# Antibody variants against a CdiI immunity protein

The target was a CdiI immunity protein domain-containing protein from Bacillaceae.

Target sequence: MNDRDYIYEKLSDFLGGTFHQAMETQEKALHEFIEEAHKICIENTINYITAFLNSNLSTEKKEEFIEYYTDIYFPALKLAPLEWLEQTGETLKQALKNT

Starting antibody Fv, with heavy (HC) and light (LC) chains each numbered sequentially: VH: EVQLVQSGAEVKKPGASVKVSCKASGYTLTSYVMHWVRQAPGQGLEWIGGIFAGFDLTFYRRKFQGRVTMTADTSTSTVYMELSSLRSEDTAVYYCAREMKGRRLTLDYWGQGTLVTVSS VL: DVQVTQSPSSLSASVGDRVTITCRSSQSLQLSGGYNFLSWYLHKPGKAPQLLIYEASKLQSGVPDRFSGSGSGTDFTLTISSLQPEDFATYYCQQTLIGPTTFGQGTKVEIK

Folding the sequences together gives this model.
């Protein structure tokens, strides 16, 4: 398995497991992930997000991937999917600093 | 109507390879992950892997890494699973199954199954 | 890998009976919002498996409402409120939280 496919698989686990149809809001879902996950899991998730954001996929493909694996209505957030993922990664980094 | 139609039964000798096809209709192949699941005689269901053709991504269960190759032909809306170095324990019915969009790893439509028999 | 274990492995029942099947996961399948990453399938020999329940309790389109799912965390139940002749089959649970996805070993429901 090449490193790209592994990173996308792990990111899909995080996105689909956290931002699913039964979540109340994406903000609450992310907060609960931060509270429940081991520090190492949060660190790994940051690394997967960073590698994905830096990948060679076009902006359109990256946003299709994010929309496929989340149940988030991005127009209501007034954020593009890619902007949202960047902010999510920063939120996770801040969570690690506060521990 | 979503349909997944698989290729017919195969009989193989140990050490050979098999390539099973799954033709999708009623939806856009590149918009969904397609998975492969098998059932050996008297056994339960075992996930093999999946292919997200729209992203040229494959996900293989570690047990099958190095023996399985999944490919897609978007012009014919068909996915393929090739399993090499066959052993008698690879005798099983092989299913393709579509992932429900927004419900990762939930498999809403399945093919009819392809029996692969590996015997010496 | 996350393991899911079903019980019983088989049972005998009559048409009209209430049937319950349990599925136990080696790890919690519950995340935010009380959402549980567990699906149930029906499988008859020679036929494609059929999705019955996803997200532990949501009924797939076209599945009769005599089927229901419940449970949370590590313990889940599929219930058939009044067994019909077409329900004699093998049932599988599946955890969908973490790749690789894994299935229970199956529960065969047979006519008494």
């Amino acid at each position: 398995m090449n490193d790209r496919d592994y990173i996308y698989e792990k990111l899909s686990d995080f996105l689909g497991g956290t931002f699913h149809q039964a979540m109340e809001t994406q903000e609450k879902a992310l907060h609960e992930f931060i509270e429940e996950a081991h520090k190492i899991c949060i660190e790994n998730t940051i690394n997967y997000i960073t590698a994905f954001l830096n990948s060679n996929l076009s902006t359109e493909k990256k946003e299709e991937f994010i929309e496929y694996y989340t149940d988030i209505y991005f127009p209501a957030l007034k954020l593009a999917p890619l902007e949202w993922l960047e902010q999510t990664g920063e939120t996770l980094k801040q969570a690690l600093k506060n521990t | 109507e979503v349909q997944l139609v698989q290729s017919g039964a195969e009989v193989k000798k140990p050490g050979a390879s098999v390539k099973v096809s799954c033709k999708a209709s009623g939806y856009t192949l590149t918009s969904y992950v397609m998975h492969w699941v098998r059932q050996a005689p008297g056994q339960g269901l075992e996930w093999i892997g999946g292919i997200f053709a729209g992203f040229d991504l494959t996900f293989y269960r570690r047990k099958f890494q190095g023996r399985v190759t999944m490919t897609a032909d978007t012009s014919t809306s068909t996915v393929y699973m090739e399993l090499s170095s066959l052993r008698s324990e690879d005798t099983a019915v092989y299913y393709c199954a579509r992932e429900m969009k927004g419900r990762r790893l939930t498999l809403d439509y399945w093919g009819q199954g392809t029996l692969v028999t590996v015997s010496s | 890998d996350v393991q899911v274990t079903q019980s019983p492995s088989s049972l005998s029942a009559s048409v009209g009976d209430r049937v319950t099947i349990t599925c136990r996961s080696s790890q919690s399948l519950q995340l935010s919002g009380g959402y549980n990453f567990l699906s149930w399938y029906l499988h008859k020999p020679g036929k494609a498996p059929q999705l019955l329940i996803y997200e532990a309790s949501k009924l797939q389109s076209g599945v009769p409402d005599r089927f229901s799912g419940s449970g949370s965390g590590t313990d889940f139940t599929l219930t058939i409120s009044s067994l019909q002749p077409e329900d004699f089959a093998t049932y599988y649970c599946q955890q969908t939280l973490i790749g690789p996805t894994t299935f229970g070993q199956g529960t065969k429901v047979e006519i008494k």

All structures and binding effects were computed, and none was measured experimentally.

## Candidate 1: HC V33Q

HC V33, in CDR-H1, rested against target Y68 and hydrogen-bonded to it through the backbone. Replacing it with glutamine was computed to be strongly unfavorable, so the starting design remained the reference. No reliable binding pose emerged, perhaps because a longer, polar side chain fitted poorly beside the aromatic ring.

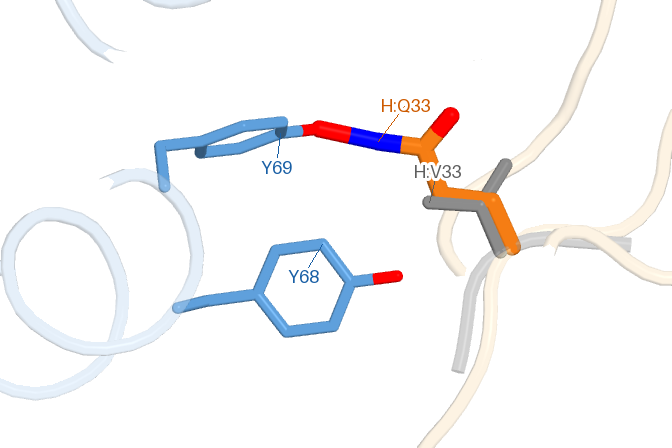
HC V33Q is shown with the old side chain in gray, the new one in orange, and target Y68 and Y69 in blue. Each close-up shows one of several predicted models, with close polar atoms joined by dashes; some don't hold up in repeat predictions, and the text doesn't count them.

## Candidate 2: HC F52D

Aspartate replaced HC F52, a CDR-H2 residue that lay against target Y68 and Y69. This mutation was expected to reduce affinity sharply. The antibody could not be placed with confidence, and a small, charged group was probably a poor substitute for a ring contacting two tyrosines.

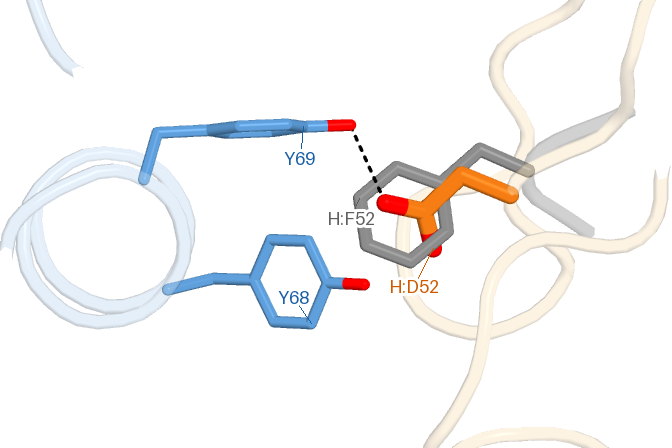
HC F52D is shown beside target Y68 and Y69.

## Candidate 3: HC F52Y

Tyrosine added just a hydroxyl to the HC F52 ring that contacted target Y68 and Y69. The change was computed to be highly unfavorable. With the pose uncertain, the cause could only be inferred: the site may have lacked room for the hydroxyl or penalized burying polar atoms, which would also fit the aspartate result.

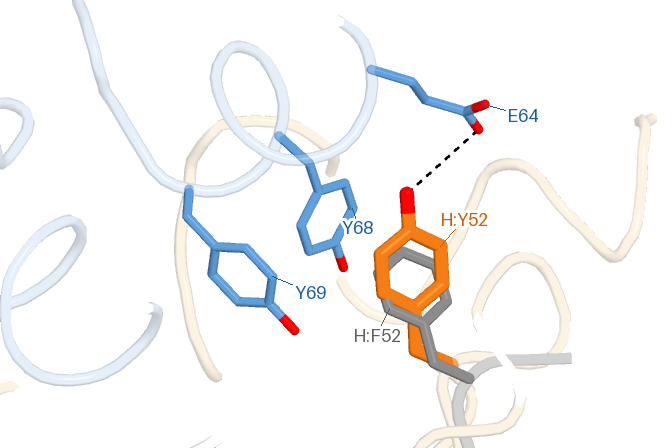
HC F52Y appears with target E64, Y68 and Y69.

## Candidate 4: HC K101W + HC R103L

Two basic CDR-H3 residues became hydrophobic. HC K101 had leaned on target Y68, while HC R103 had packed against and hydrogen-bonded to target Q21. Together, the mutations were expected to reduce affinity greatly, and the reference stayed unchanged. The complex had no dependable pose. Tryptophan may have crowded target Y68, but this candidate could not separate the two effects.

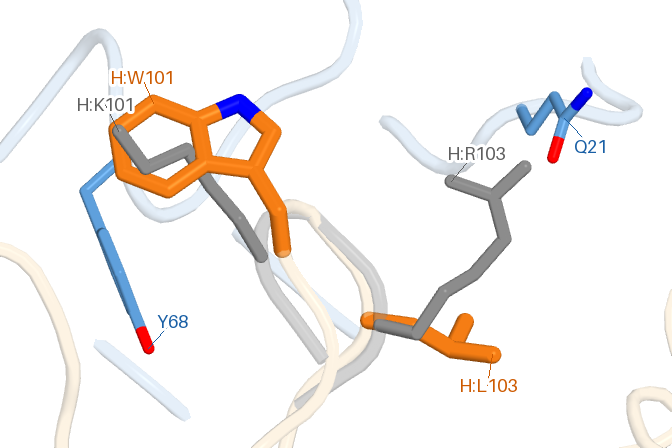
HC K101W + HC R103L is laid onto the earlier design's pose, with target Q21 and Y68.

## Candidate 5: LC G99S

In CDR-L3, serine replaced LC G99, which had only grazed target D13. The mutation was computed to be favorable, and this candidate became the reference. LC S99 packed against target E9 and hydrogen-bonded to it, while its backbone bonded to target D13. These contacts with acidic helix residues apparently outweighed the loss of the backbone bond from HC V33 to target Y68.

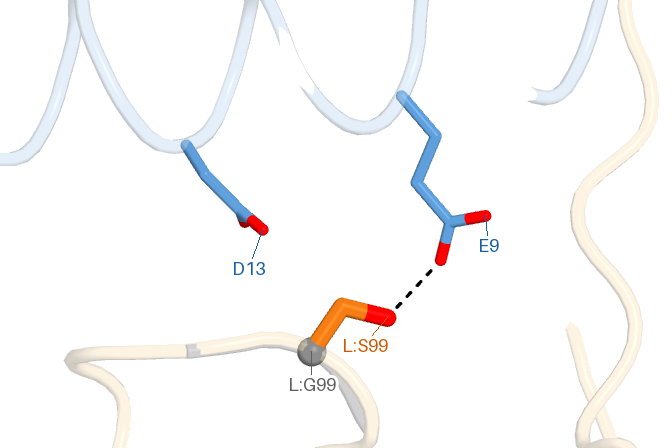
LC G99S is shown with target E9 and D13.

## Candidate 6: HC R103L

Here leucine alone replaced HC R103, the hydrogen-bonding partner of target Q21. Predicted affinity was essentially unchanged, and the mutation was not kept. Leucine hardly reached target Q21, suggesting that this contact was dispensable. The large penalty in candidate 4 therefore probably came from HC K101W or the pairing, although the reference had since changed.

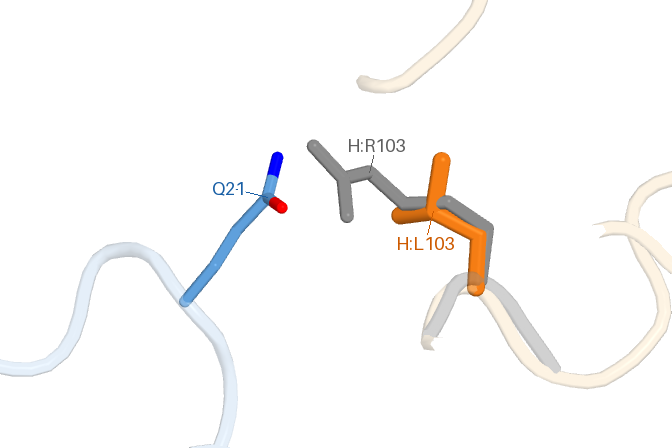
HC R103L appears beside target Q21.

## Candidate 7: LC Y35T

LC Y35, in CDR-L1, covered H20 and A22 in a target loop. Threonine at this position was expected to reduce affinity, so tyrosine stayed. The shorter side chain still met target H20 but lost A22, and nearby LC F37 lost its packing against target G17. Looser coverage of this surface was a plausible cause.

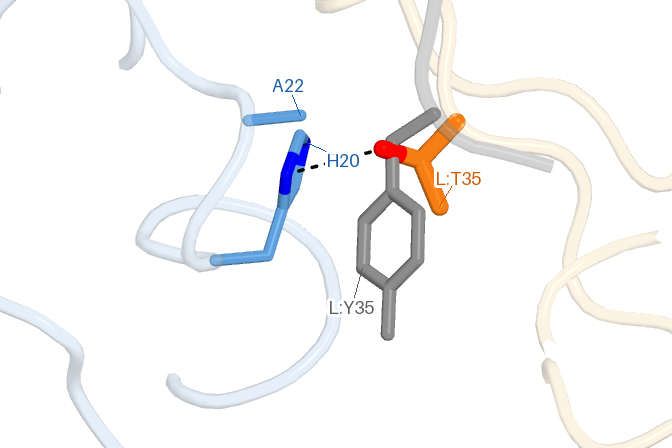
LC Y35T is shown with target H20 and A22.

## Candidate 8: HC R104H

HC R104, in CDR-H3, formed a salt bridge with target D13, hydrogen-bonded to the backbone of target S12, and packed against both and target Y69. Substituting histidine was computed to be roughly neutral, leaving the reference in place. Histidine contacted target S12, D13 and G16, and its hydrogen bond to D13 may have compensated for the missing salt bridge.

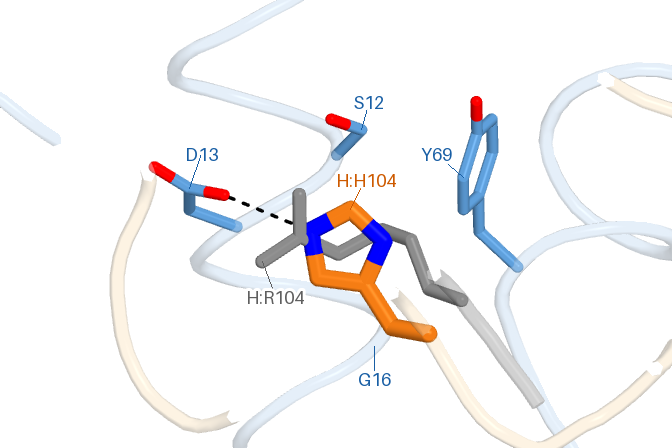
HC R104H is drawn with target S12, D13, G16 and Y69.

## Candidate 9: HC S31I

Isoleucine replaced HC S31, a CDR-H1 residue in marginal contact with target Y68. Little change in affinity was expected, and serine was retained. Isoleucine remained just as peripheral, while HC K101 stopped packing against target Y68. The extra hydrophobic surface seemingly had nothing within reach to cover.

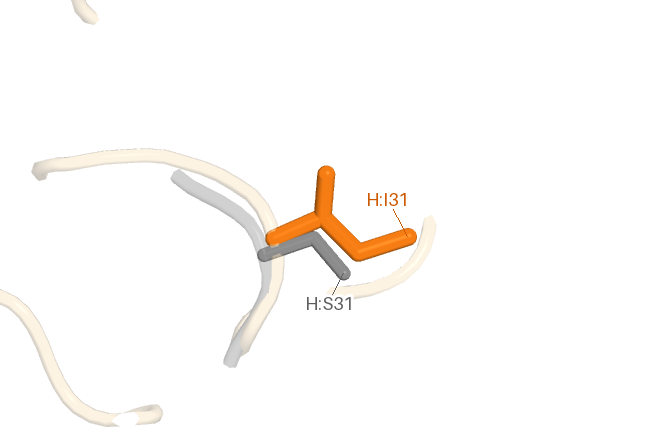
HC S31I is shown with no target residue close enough to be drawn.

## Candidate 10: HC L57H + HC R104E

Histidine replaced HC L57, which nestled against target D5, Y8 and F65 from CDR-H2, and glutamate replaced HC R104, the salt-bridge partner of target D13. The pair was computed to be very unfavorable. No convincing pose remained. Glutamate could have repelled target D13, and histidine could have disturbed a largely aromatic patch, but neither mutation was tested alone.

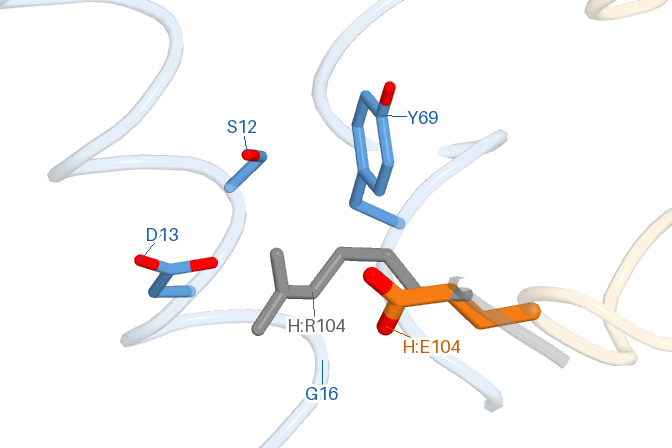
HC R104E is shown with target S12, D13, G16 and Y69.

## Candidate 11: HC R104N

Asparagine offered a short, neutral side chain where HC R104 had spanned target S12, D13 and Y69. It was expected to reduce affinity and was not adopted. Only the packing against target Y69 survived. Unlike histidine, asparagine made no hydrogen bond to target D13, which probably explained the difference between them.

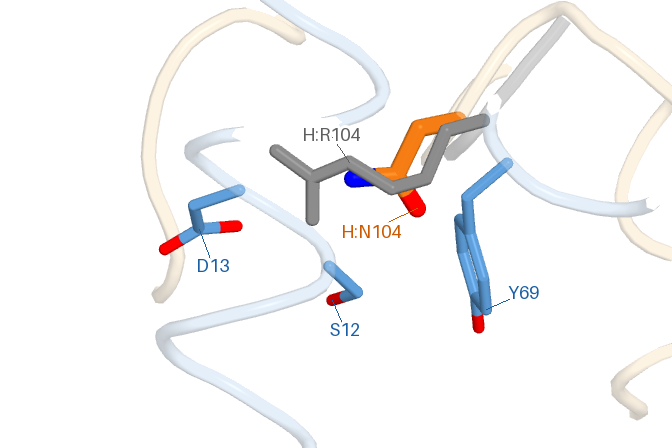
HC R104N appears with target S12, D13 and Y69.

## Candidate 12: HC G54R + LC L31G

HC G54, in CDR-H2, had bonded to target K61 through its backbone, and LC L31, in CDR-L1, had rested on target G17. Changing them to arginine and glycine, respectively, was computed to be strongly favorable, and both mutations entered the reference.

HC R54 formed a salt bridge with target E64, LC G31 only brushed target H20, and LC S99 gained a backbone hydrogen bond to target K10. Charge pairing may have helped, as may greater freedom for CDR-L1 to settle, but the individual contributions were not isolated.

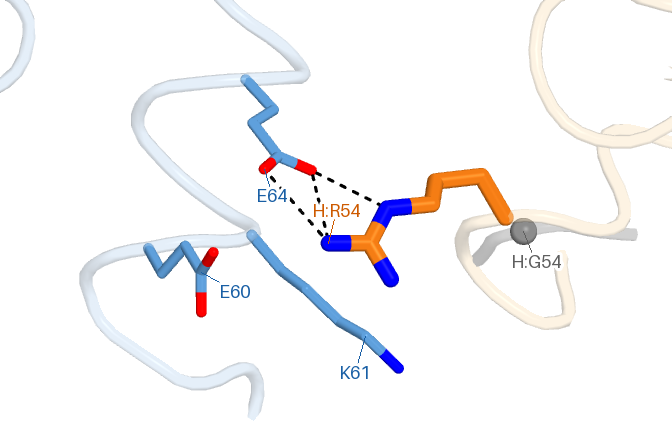
HC G54R is shown with target E60, K61 and E64.

## Candidate 13: LC Y35V

Valine replaced the LC Y35 ring lying over target H20 and A22. Computed affinity stayed about level, and the reference kept tyrosine. Valine contacted only target H20, and HC V33 lost its packing on target Y68. However, LC S32 gained contact with target T18 and a backbone-to-backbone hydrogen bond with target G17, possibly offsetting those losses. Because threonine had been tested in a different reference, the contrast need not have reflected side-chain chemistry alone.

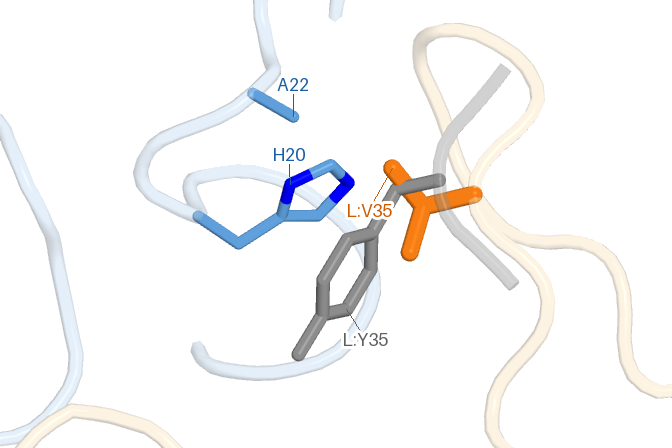
LC Y35V is drawn beside target H20 and A22.

## Candidate 14: HC R104N

Asparagine was tried in the updated reference, where HC R104 retained its contacts with target S12, D13 and Y69 and made an additional hydrogen bond to S12. The mutation was again computed to be unfavorable, so arginine stayed. Asparagine only skimmed these residues, consistent with its being too short to engage them.

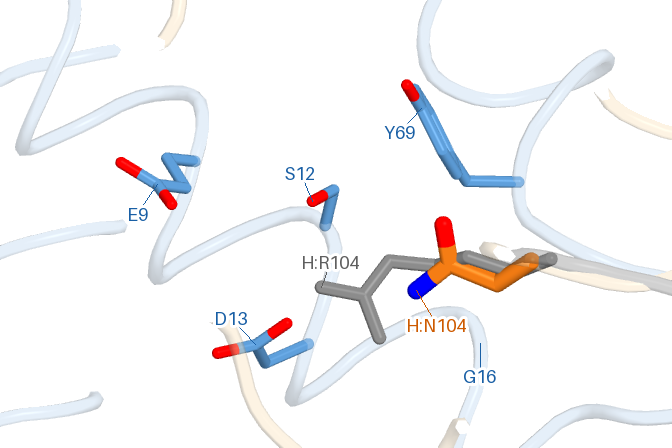
HC R104N is shown with target E9, S12, D13, G16 and Y69.

## Candidate 15: HC R54K + HC K101S

Lysine replaced HC R54, which paired with target E64, and serine replaced HC K101, which lay against target Y68. The combination was expected neither to enhance nor to reduce affinity appreciably, and it was not carried forward. HC K54 made a backbone hydrogen bond to target K61 but no salt bridge, while HC S101 lightly touched target Q21. Neither lost contact thus appeared essential, a caution against crediting candidate 12 to the salt bridge alone.

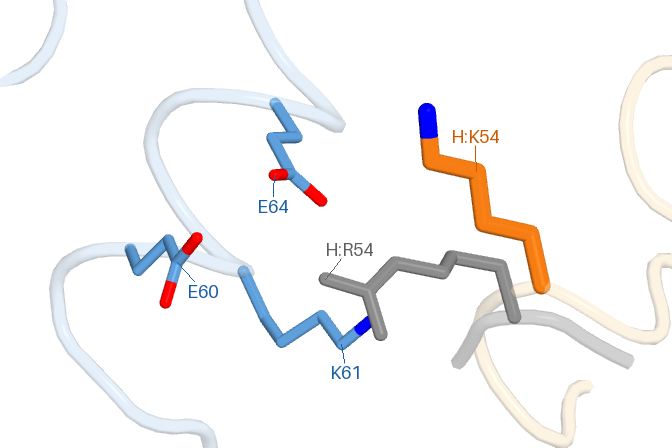
HC R54K appears with target E60, K61 and E64.

## Candidate 16: HC D108P

Proline replaced HC D108, a CDR-H3 residue with no persistent target contact. The mutation was expected to enhance affinity, making this candidate the reference. Proline made no steady contact either. Elsewhere, LC S32 gained packing against target T18, and HC K101 lost its packing against target Y68. These shifts did not clearly explain the gain, though proline may have restrained the loop in a useful shape.

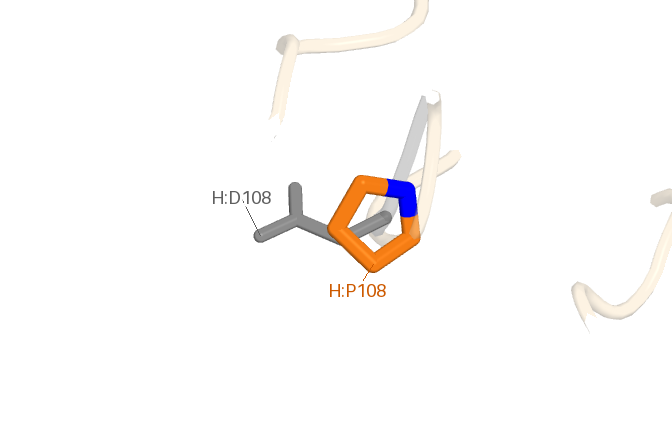
HC D108P is shown with no target residue near enough to be drawn.

## The final design and the target's preferences

Candidate 16 was the best overall, with much higher predicted affinity than the start. It carried HC G54R + HC D108P + LC L31G + LC G99S.

Final sequence: VH: EVQLVQSGAEVKKPGASVKVSCKASGYTLTSYVMHWVRQAPGQGLEWIGGIFARFDLTFYRRKFQGRVTMTADTSTSTVYMELSSLRSEDTAVYYCAREMKGRRLTLPYWGQGTLVTVSS VL: DVQVTQSPSSLSASVGDRVTITCRSSQSLQGSGGYNFLSWYLHKPGKAPQLLIYEASKLQSGVPDRFSGSGSGTDFTLTISSLQPEDFATYYCQQTLISPTTFGQGTKVEIK

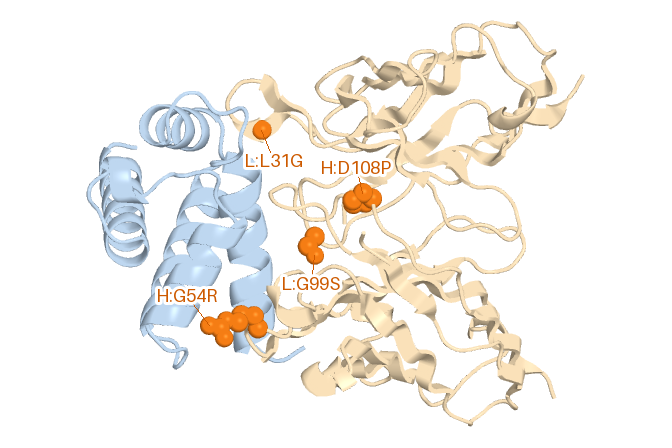
The final complex is shown with the target in pale blue, the antibody in pale orange, and side chains that differ from the start as orange spheres.

The predictions favored nonpolar side chains against the target's aromatic patch: compact HC V33 on target Y68, and HC F52 on target Y68 and Y69. HC F55 and HC L57 extended this packing over target F65, while HC E99 hydrogen-bonded to target Y68.

Near acidic target E9 and D13, the models favored hydrogen-bond donors with suitable reach: serine at LC 99, and arginine or histidine at HC 104. They also favored arginine at HC 54, facing target E60 and E64, in combination with glycine at LC 31, as well as proline at HC 108. LC S32, LC Y35 and LC F37 held the region around target H20, whereas HC 31 and HC 103 tolerated the single substitutions tried.

The predictions argued against glutamine at HC 33, aspartate or even tyrosine at HC 52, asparagine at HC 104 and threonine at LC 35, along with the pairs HC K101W + HC R103L and HC L57H + HC R104E.